Editing a minibinder against a Bacteroidota phosphatidylinositol kinase

The target is a protein annotated as a phosphatidylinositol kinase from Bacteroidota, possibly a single domain of it.

Target sequence: MRQRAKVMYRDQLAGYLEKYDEGYRFTYENEYLSGNNPRPVSLTLPLSEYAYTSRVLFSFFDGLIPEGWLLNIARQEWHLKGTDRFELLITLCRDTIGAVTVFPVEEADHG

The starting binder is a 78-residue minibinder with two helices: SEREEIERQIEETRERIRETMRKLKETHRQIQEVKASPDKSEANERRLRRLKARFRALLKRYLRLKRRLYRLLERRSQ

The site includes a largely hydrophobic helical surface, built from target W69, L70, I73 and W78, with P66 and L92 alongside. It continues past F60, G63 and L64 and the loop around T96 to a more polar loop carrying S42 and T44. Both binder helices meet the hydrophobic surface, and the second extends along the rest. All structures and changes in binding here are computed, not measured.

1. The first mutant carries Y62L, on the binder's second helix, where the tyrosine rests against target L70. The edit is predicted to be harmful. No reliable placement of the binder emerges, so there are no new contacts to inspect; perhaps leucine cannot replace the ring's broad surface. The starting design remains the current lead.

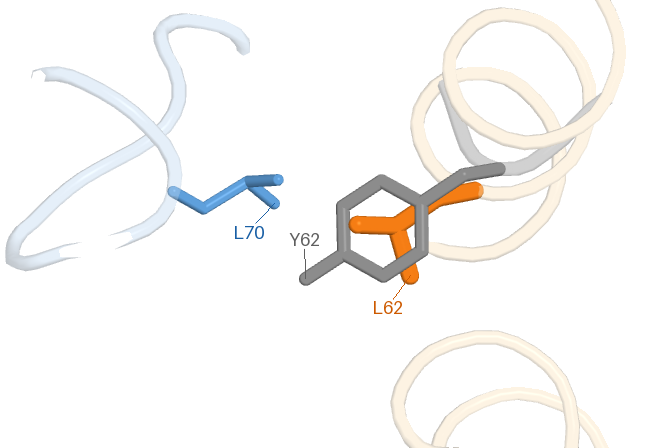
Y62L beside target L70, with the old side chain in gray, the new one in orange and target residues in blue. The close-ups each come from a single predicted structure, whose polar contacts are dashed; the discussion ignores those that don't recur across predictions.

2. L59F alters a second-helix leucine that touches target L70 and W78. This is predicted to be helpful, and the mutant becomes the current lead. Phenylalanine keeps both partners and also reaches P66, A74 and L92, suggesting a hydrophobic pocket that leucine only partly fills.

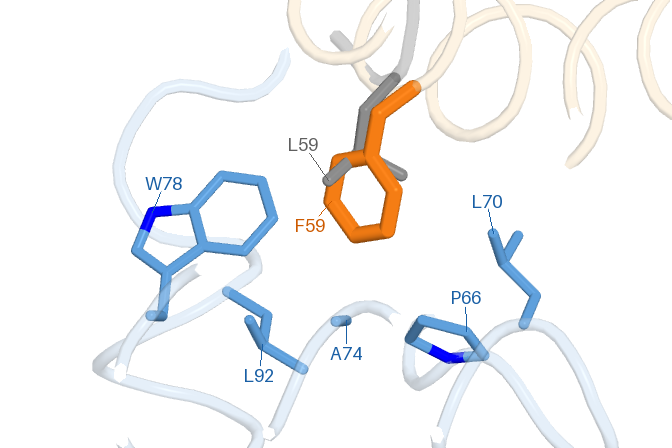
L59F among target P66, L70, A74, W78 and L92.

3. L24P and Q78H come together. Binder L24, in the first helix, lies against target W69 and L70, while the terminal Q78 meets target L43. The pair is predicted to be harmful and is dropped. Histidine still contacts L43, but proline only grazes L70, and binder K66 loses a hydrogen bond to the target G63 backbone. Proline's poor packing and tendency to disrupt helices make it the likelier cause, though the edits are not separated.

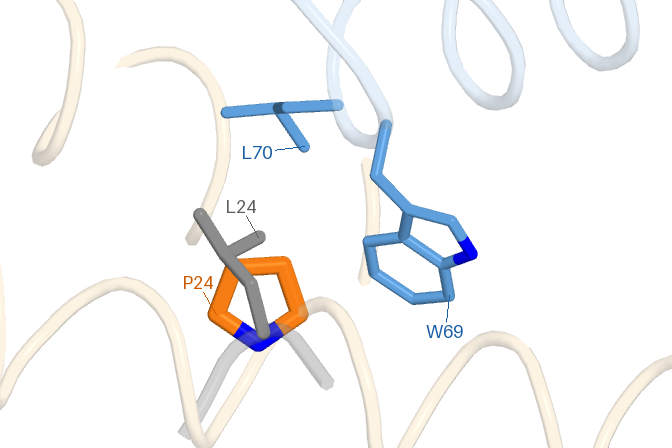
L24P with target W69 and L70.

4. R56W replaces a second-helix arginine lying against target W78. The change is predicted to be harmful, so arginine stays. Tryptophan also touches W78, but binder F59 loses its own contact with that residue, and binder F55 loses target E77. The bulky ring may disturb its neighbours' packing.

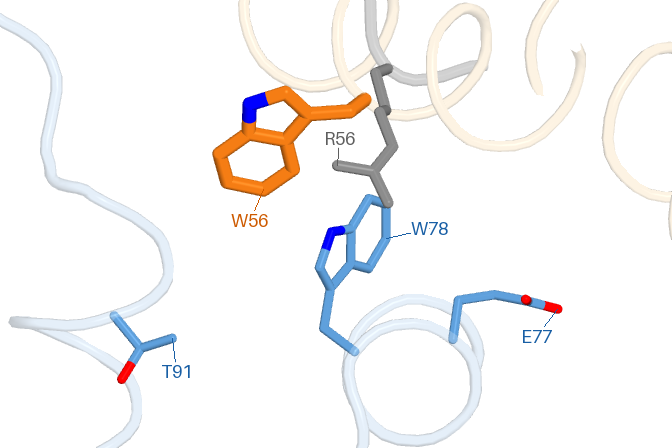
R56W near target E77, W78 and T91.

5. This mutant combines K25R, where the first-helix lysine touches target W69, with L63V, where the second-helix leucine touches target P66, C93 and T96. Together they are predicted to be helpful, and both enter the current lead. Arginine keeps W69, valine keeps C93 and T96 while giving up P66, and binder F55 gains target W78. A smaller residue at 63 may let the helix settle better, but neither edit can be credited alone.

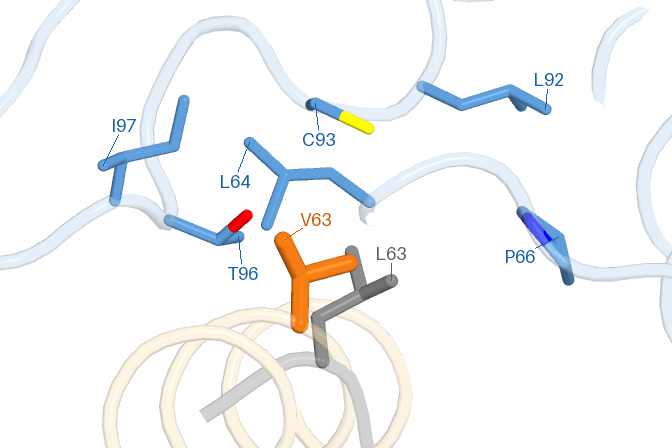
L63V amid target L64, P66, L92, C93, T96 and I97.

6. V63M edits the valine now seated on target C93 and T96. It is predicted to be very harmful, and valine is retained. Methionine touches P66 instead of those two, while binder F55 loses target W78 and binder Y62 loses P66. The longer chain probably competes for space with its neighbours, which fits a preference for a compact residue here.

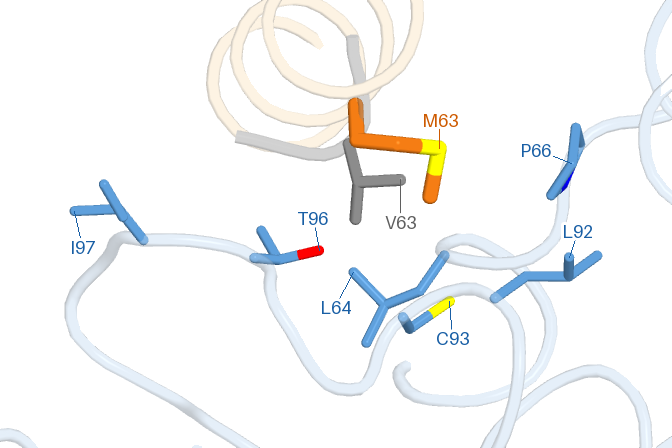
V63M with surrounding target residues, including P66, C93 and T96.

7. F59Y adds a hydroxyl to the ring enclosed by target P66, L70, A74, W78 and L92. This is predicted to be strongly harmful, leaving the current lead unchanged. Tyrosine keeps all those contacts except L70. That loss seems too modest to explain the result; a plausible further cost is burying a hydroxyl without a hydrogen-bond partner.

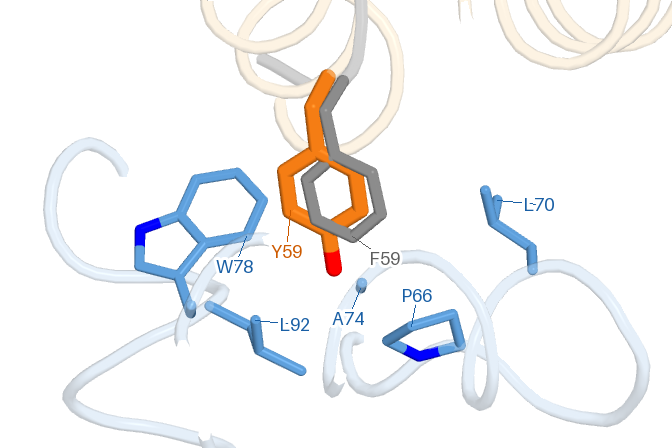
F59Y surrounded by target P66, L70, A74, W78 and L92.

8. H28F changes a first-helix histidine touching target I73, and F59M changes the same pocket phenylalanine. The combination is predicted to be harmful, and neither edit is kept. F28 still meets I73, whereas methionine holds only L70 and W78, as the original leucine does. Underfilling the pocket is a reasonable explanation, although H28F may contribute.

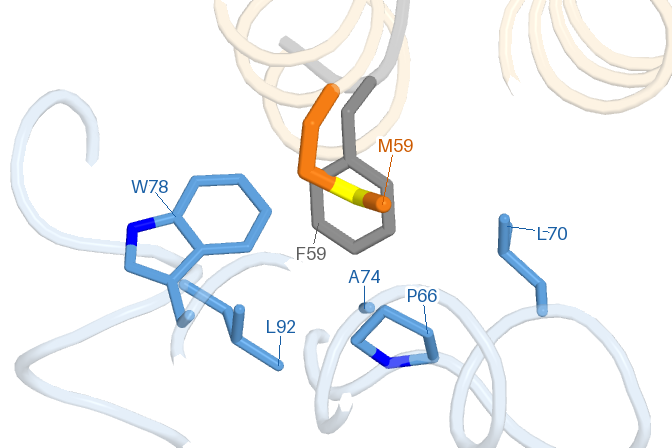
F59M with target P66, L70, A74, W78 and L92.

9. Farther along the second helix, Y70V replaces a tyrosine resting on target F60. The edit is predicted to be helpful and joins the current lead. Valine touches both F60 and G63, and binder E74 gains contact with target T44. Glycine leaves the target backbone exposed, so a short side chain may allow a closer approach here.

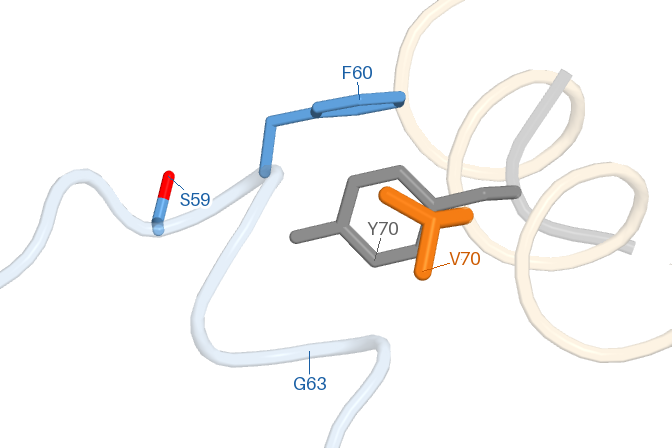
Y70V opposite target S59, F60 and G63.

10. R25Y exchanges the arginine lying against target W69 for an aromatic residue. It is predicted to be harmless, with no clear benefit, so R25 stays. Tyrosine touches the same tryptophan, and its ring apparently serves about as well as the arginine.

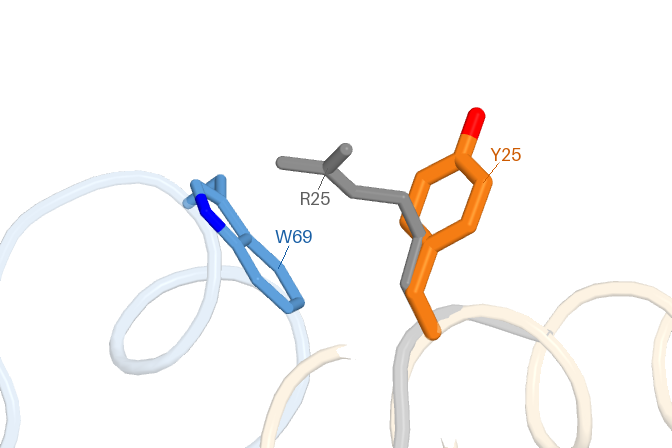
R25Y next to target W69.

11. K60Y edits a second-helix lysine that only brushes target D95 and T96 in the current lead. The mutant is predicted to be very harmful to binding and is set aside. Tyrosine lies against D95, but binder H28 loses its hydrogen bond to target E77, and binder F55 loses E77 and W78. The ring may shift the binder, and removing a positive charge near D95 may add to the cost.

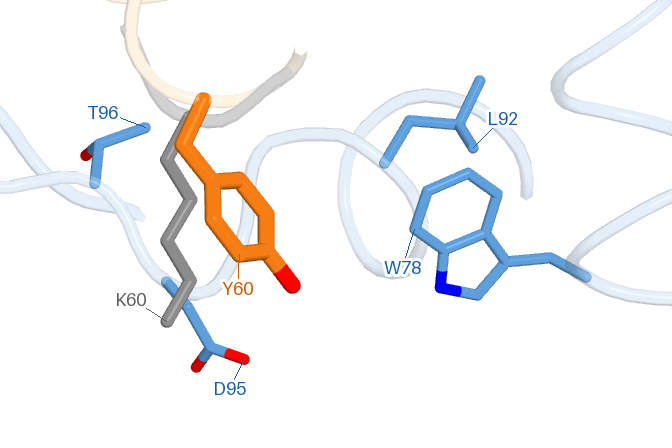
K60Y near target W78, L92, D95 and T96.

12. H28W and F59W enlarge two side chains: the histidine that touches target I73 and hydrogen-bonds to E77, and the phenylalanine in the pocket. The pair is predicted to be harmful and is not carried forward. W28 touches I73, Q76 and E77 without that hydrogen bond. W59 keeps every pocket contact and bonds to the L92 backbone, while binder R56 loses its bond to the E77 backbone. Crowding or the lost polar contacts may outweigh the added surface, and either edit could be responsible.

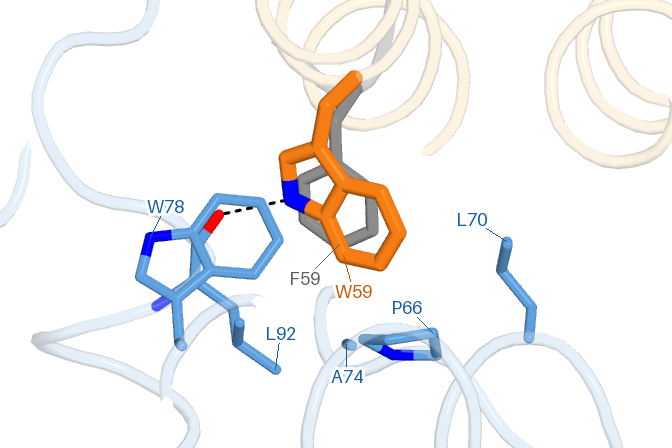
F59W among target P66, L70, A74, W78 and L92.

13. Y62L appears again, now in a binder whose tyrosine touches target P66 as well as L70. Here it is predicted to be very harmful, and Y62 stays. Leucine retains only L70, and hydrogen bonds disappear from binder H28 and R56 to target E77 and from binder K66 to target G63. With the first mutant, this suggests that the tyrosine helps set how the binder sits.

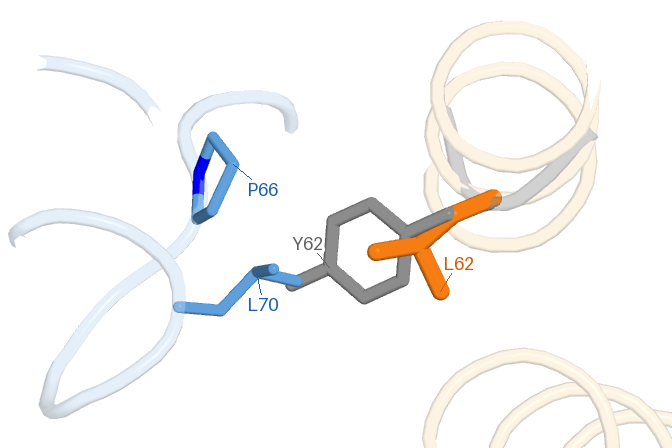
Y62L beside target P66 and L70.

14. R67V removes a second-helix arginine that contacts target L64 and T96 and hydrogen-bonds to the backbones of I97 and V100. The swap is predicted to be harmless, and the current lead keeps arginine. Valine nestles against L64 and V100. Hydrophobic packing may compensate for the missing bonds, whose net worth can be small when water competes for them.

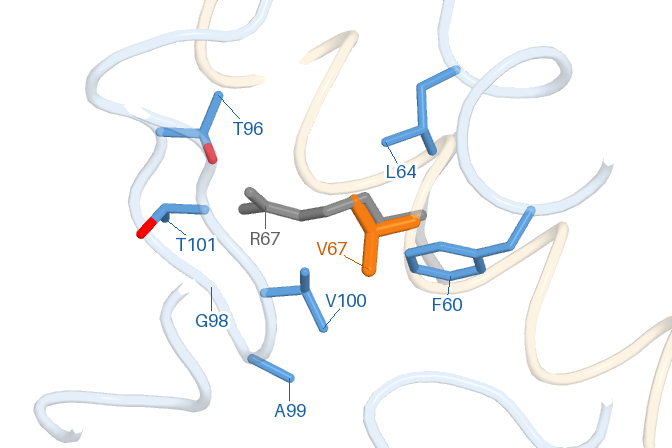
R67V with nearby target residues, including L64, T96 and V100.

15. E74K reverses a charge near the end of the second helix. The glutamate lies against target S42, L43 and T44, hydrogen-bonding to S42 and the L43 backbone. The reversal is predicted to be severely harmful, so E74 remains. Lysine keeps only the packing against L43, and binder Q78 loses that residue. The loop probably needs a hydrogen-bond acceptor, which a lysine side chain cannot supply.

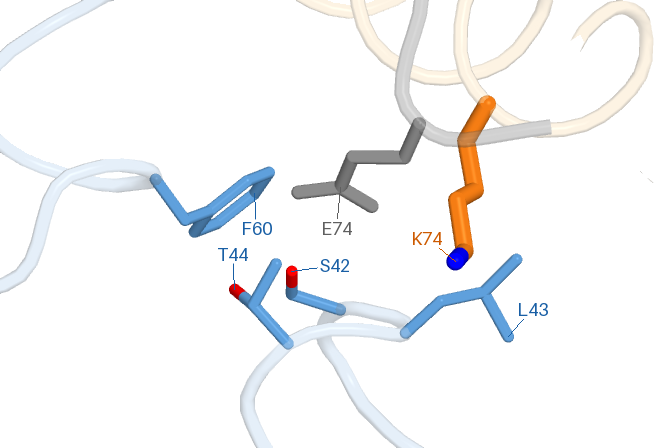
E74K facing target S42, L43, T44 and F60.

16. R25W returns to the arginine on target W69. This edit is predicted to be harmless but brings no advantage, and is not adopted. Tryptophan reaches I73 as well as W69, so extra contact at this position seems to count for little.

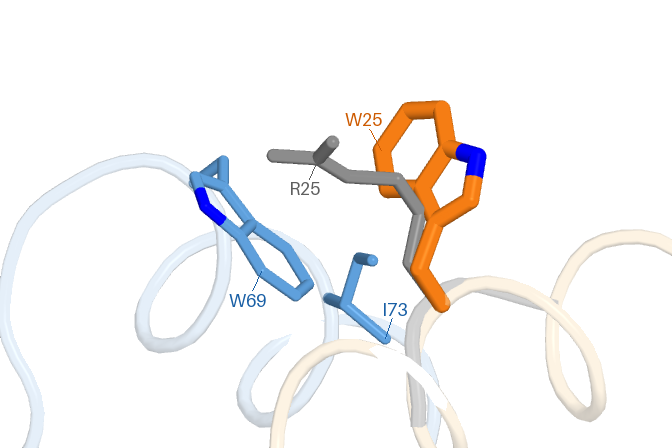
R25W alongside target W69 and I73.

17. R25E puts a negative charge in place of that same arginine against target W69. Binding is predicted to be essentially unchanged, and R25 is kept. Glutamate also touches W69. Since arginine, tyrosine, tryptophan and glutamate fare alike, neither charge nor aromaticity appears important here.

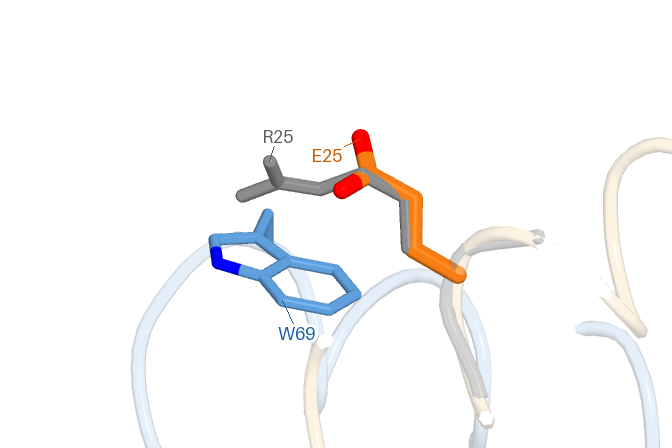
R25E beside target W69.

18. K52L changes a second-helix lysine that scarcely reaches target E77. It is predicted to be harmless, and the current lead stands. Leucine makes equally marginal contact, and the gains and losses elsewhere may cancel, consistent with a position at the rim of the interface.

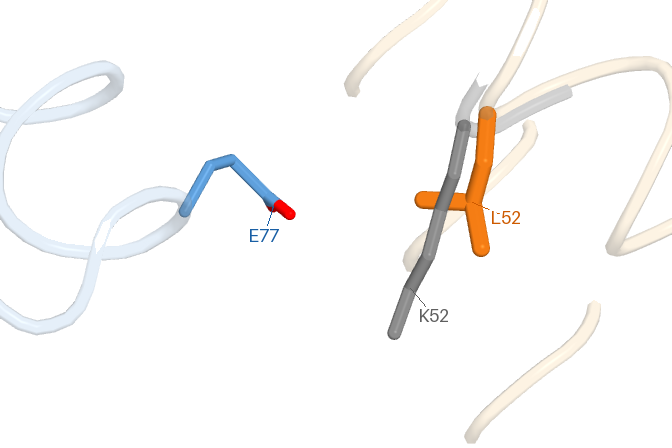
K52L near target E77.

The best design overall is mutant 9, which carries K25R, L59F, L63V and Y70V and is predicted to bind far better than the start.

Final sequence: SEREEIERQIEETRERIRETMRKLRETHRQIQEVKASPDKSEANERRLRRLKARFRALFKRYVRLKRRLVRLLERRSQ

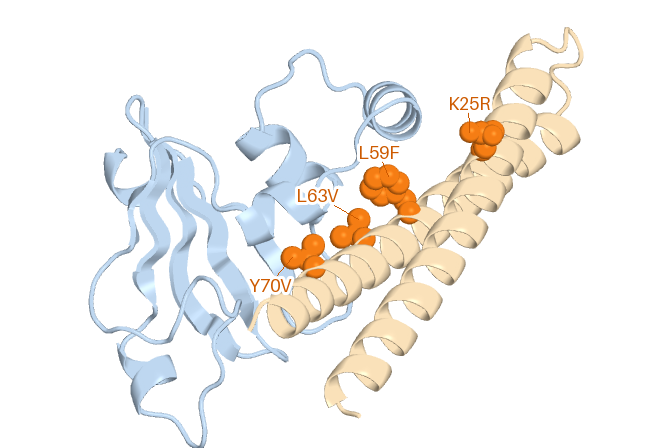
The final complex, with the target in pale blue, the binder in pale orange and side chains that differ from the start as orange spheres.

The predictions favor a binder whose second helix matches side-chain size to each part of the site. Phenylalanine at 59 suits the pocket between target P66, L70, A74, W78 and L92 better than leucine or tyrosine, and tyrosine at 62 covers P66 and L70. Compact valines suit positions 63 and 70, with the cleaner evidence at 70. Glutamate at 74 supplies hydrogen-bond acceptors to the target's S42 loop. Binder L24 and H28 add packing and a hydrogen bond from the first helix, though both are edited only in pairs. Positions 25, 52 and 67 tolerate the replacements tried.

The predictions disfavor a hydroxyl on the ring at 59, leucine at 62, a long methionine at 63, a positive charge at 74, bulky aromatics at 56 or 60, and probably proline within the first helix. A larger side chain is favored where it appears to fill an existing pocket and leave neighbouring contacts intact.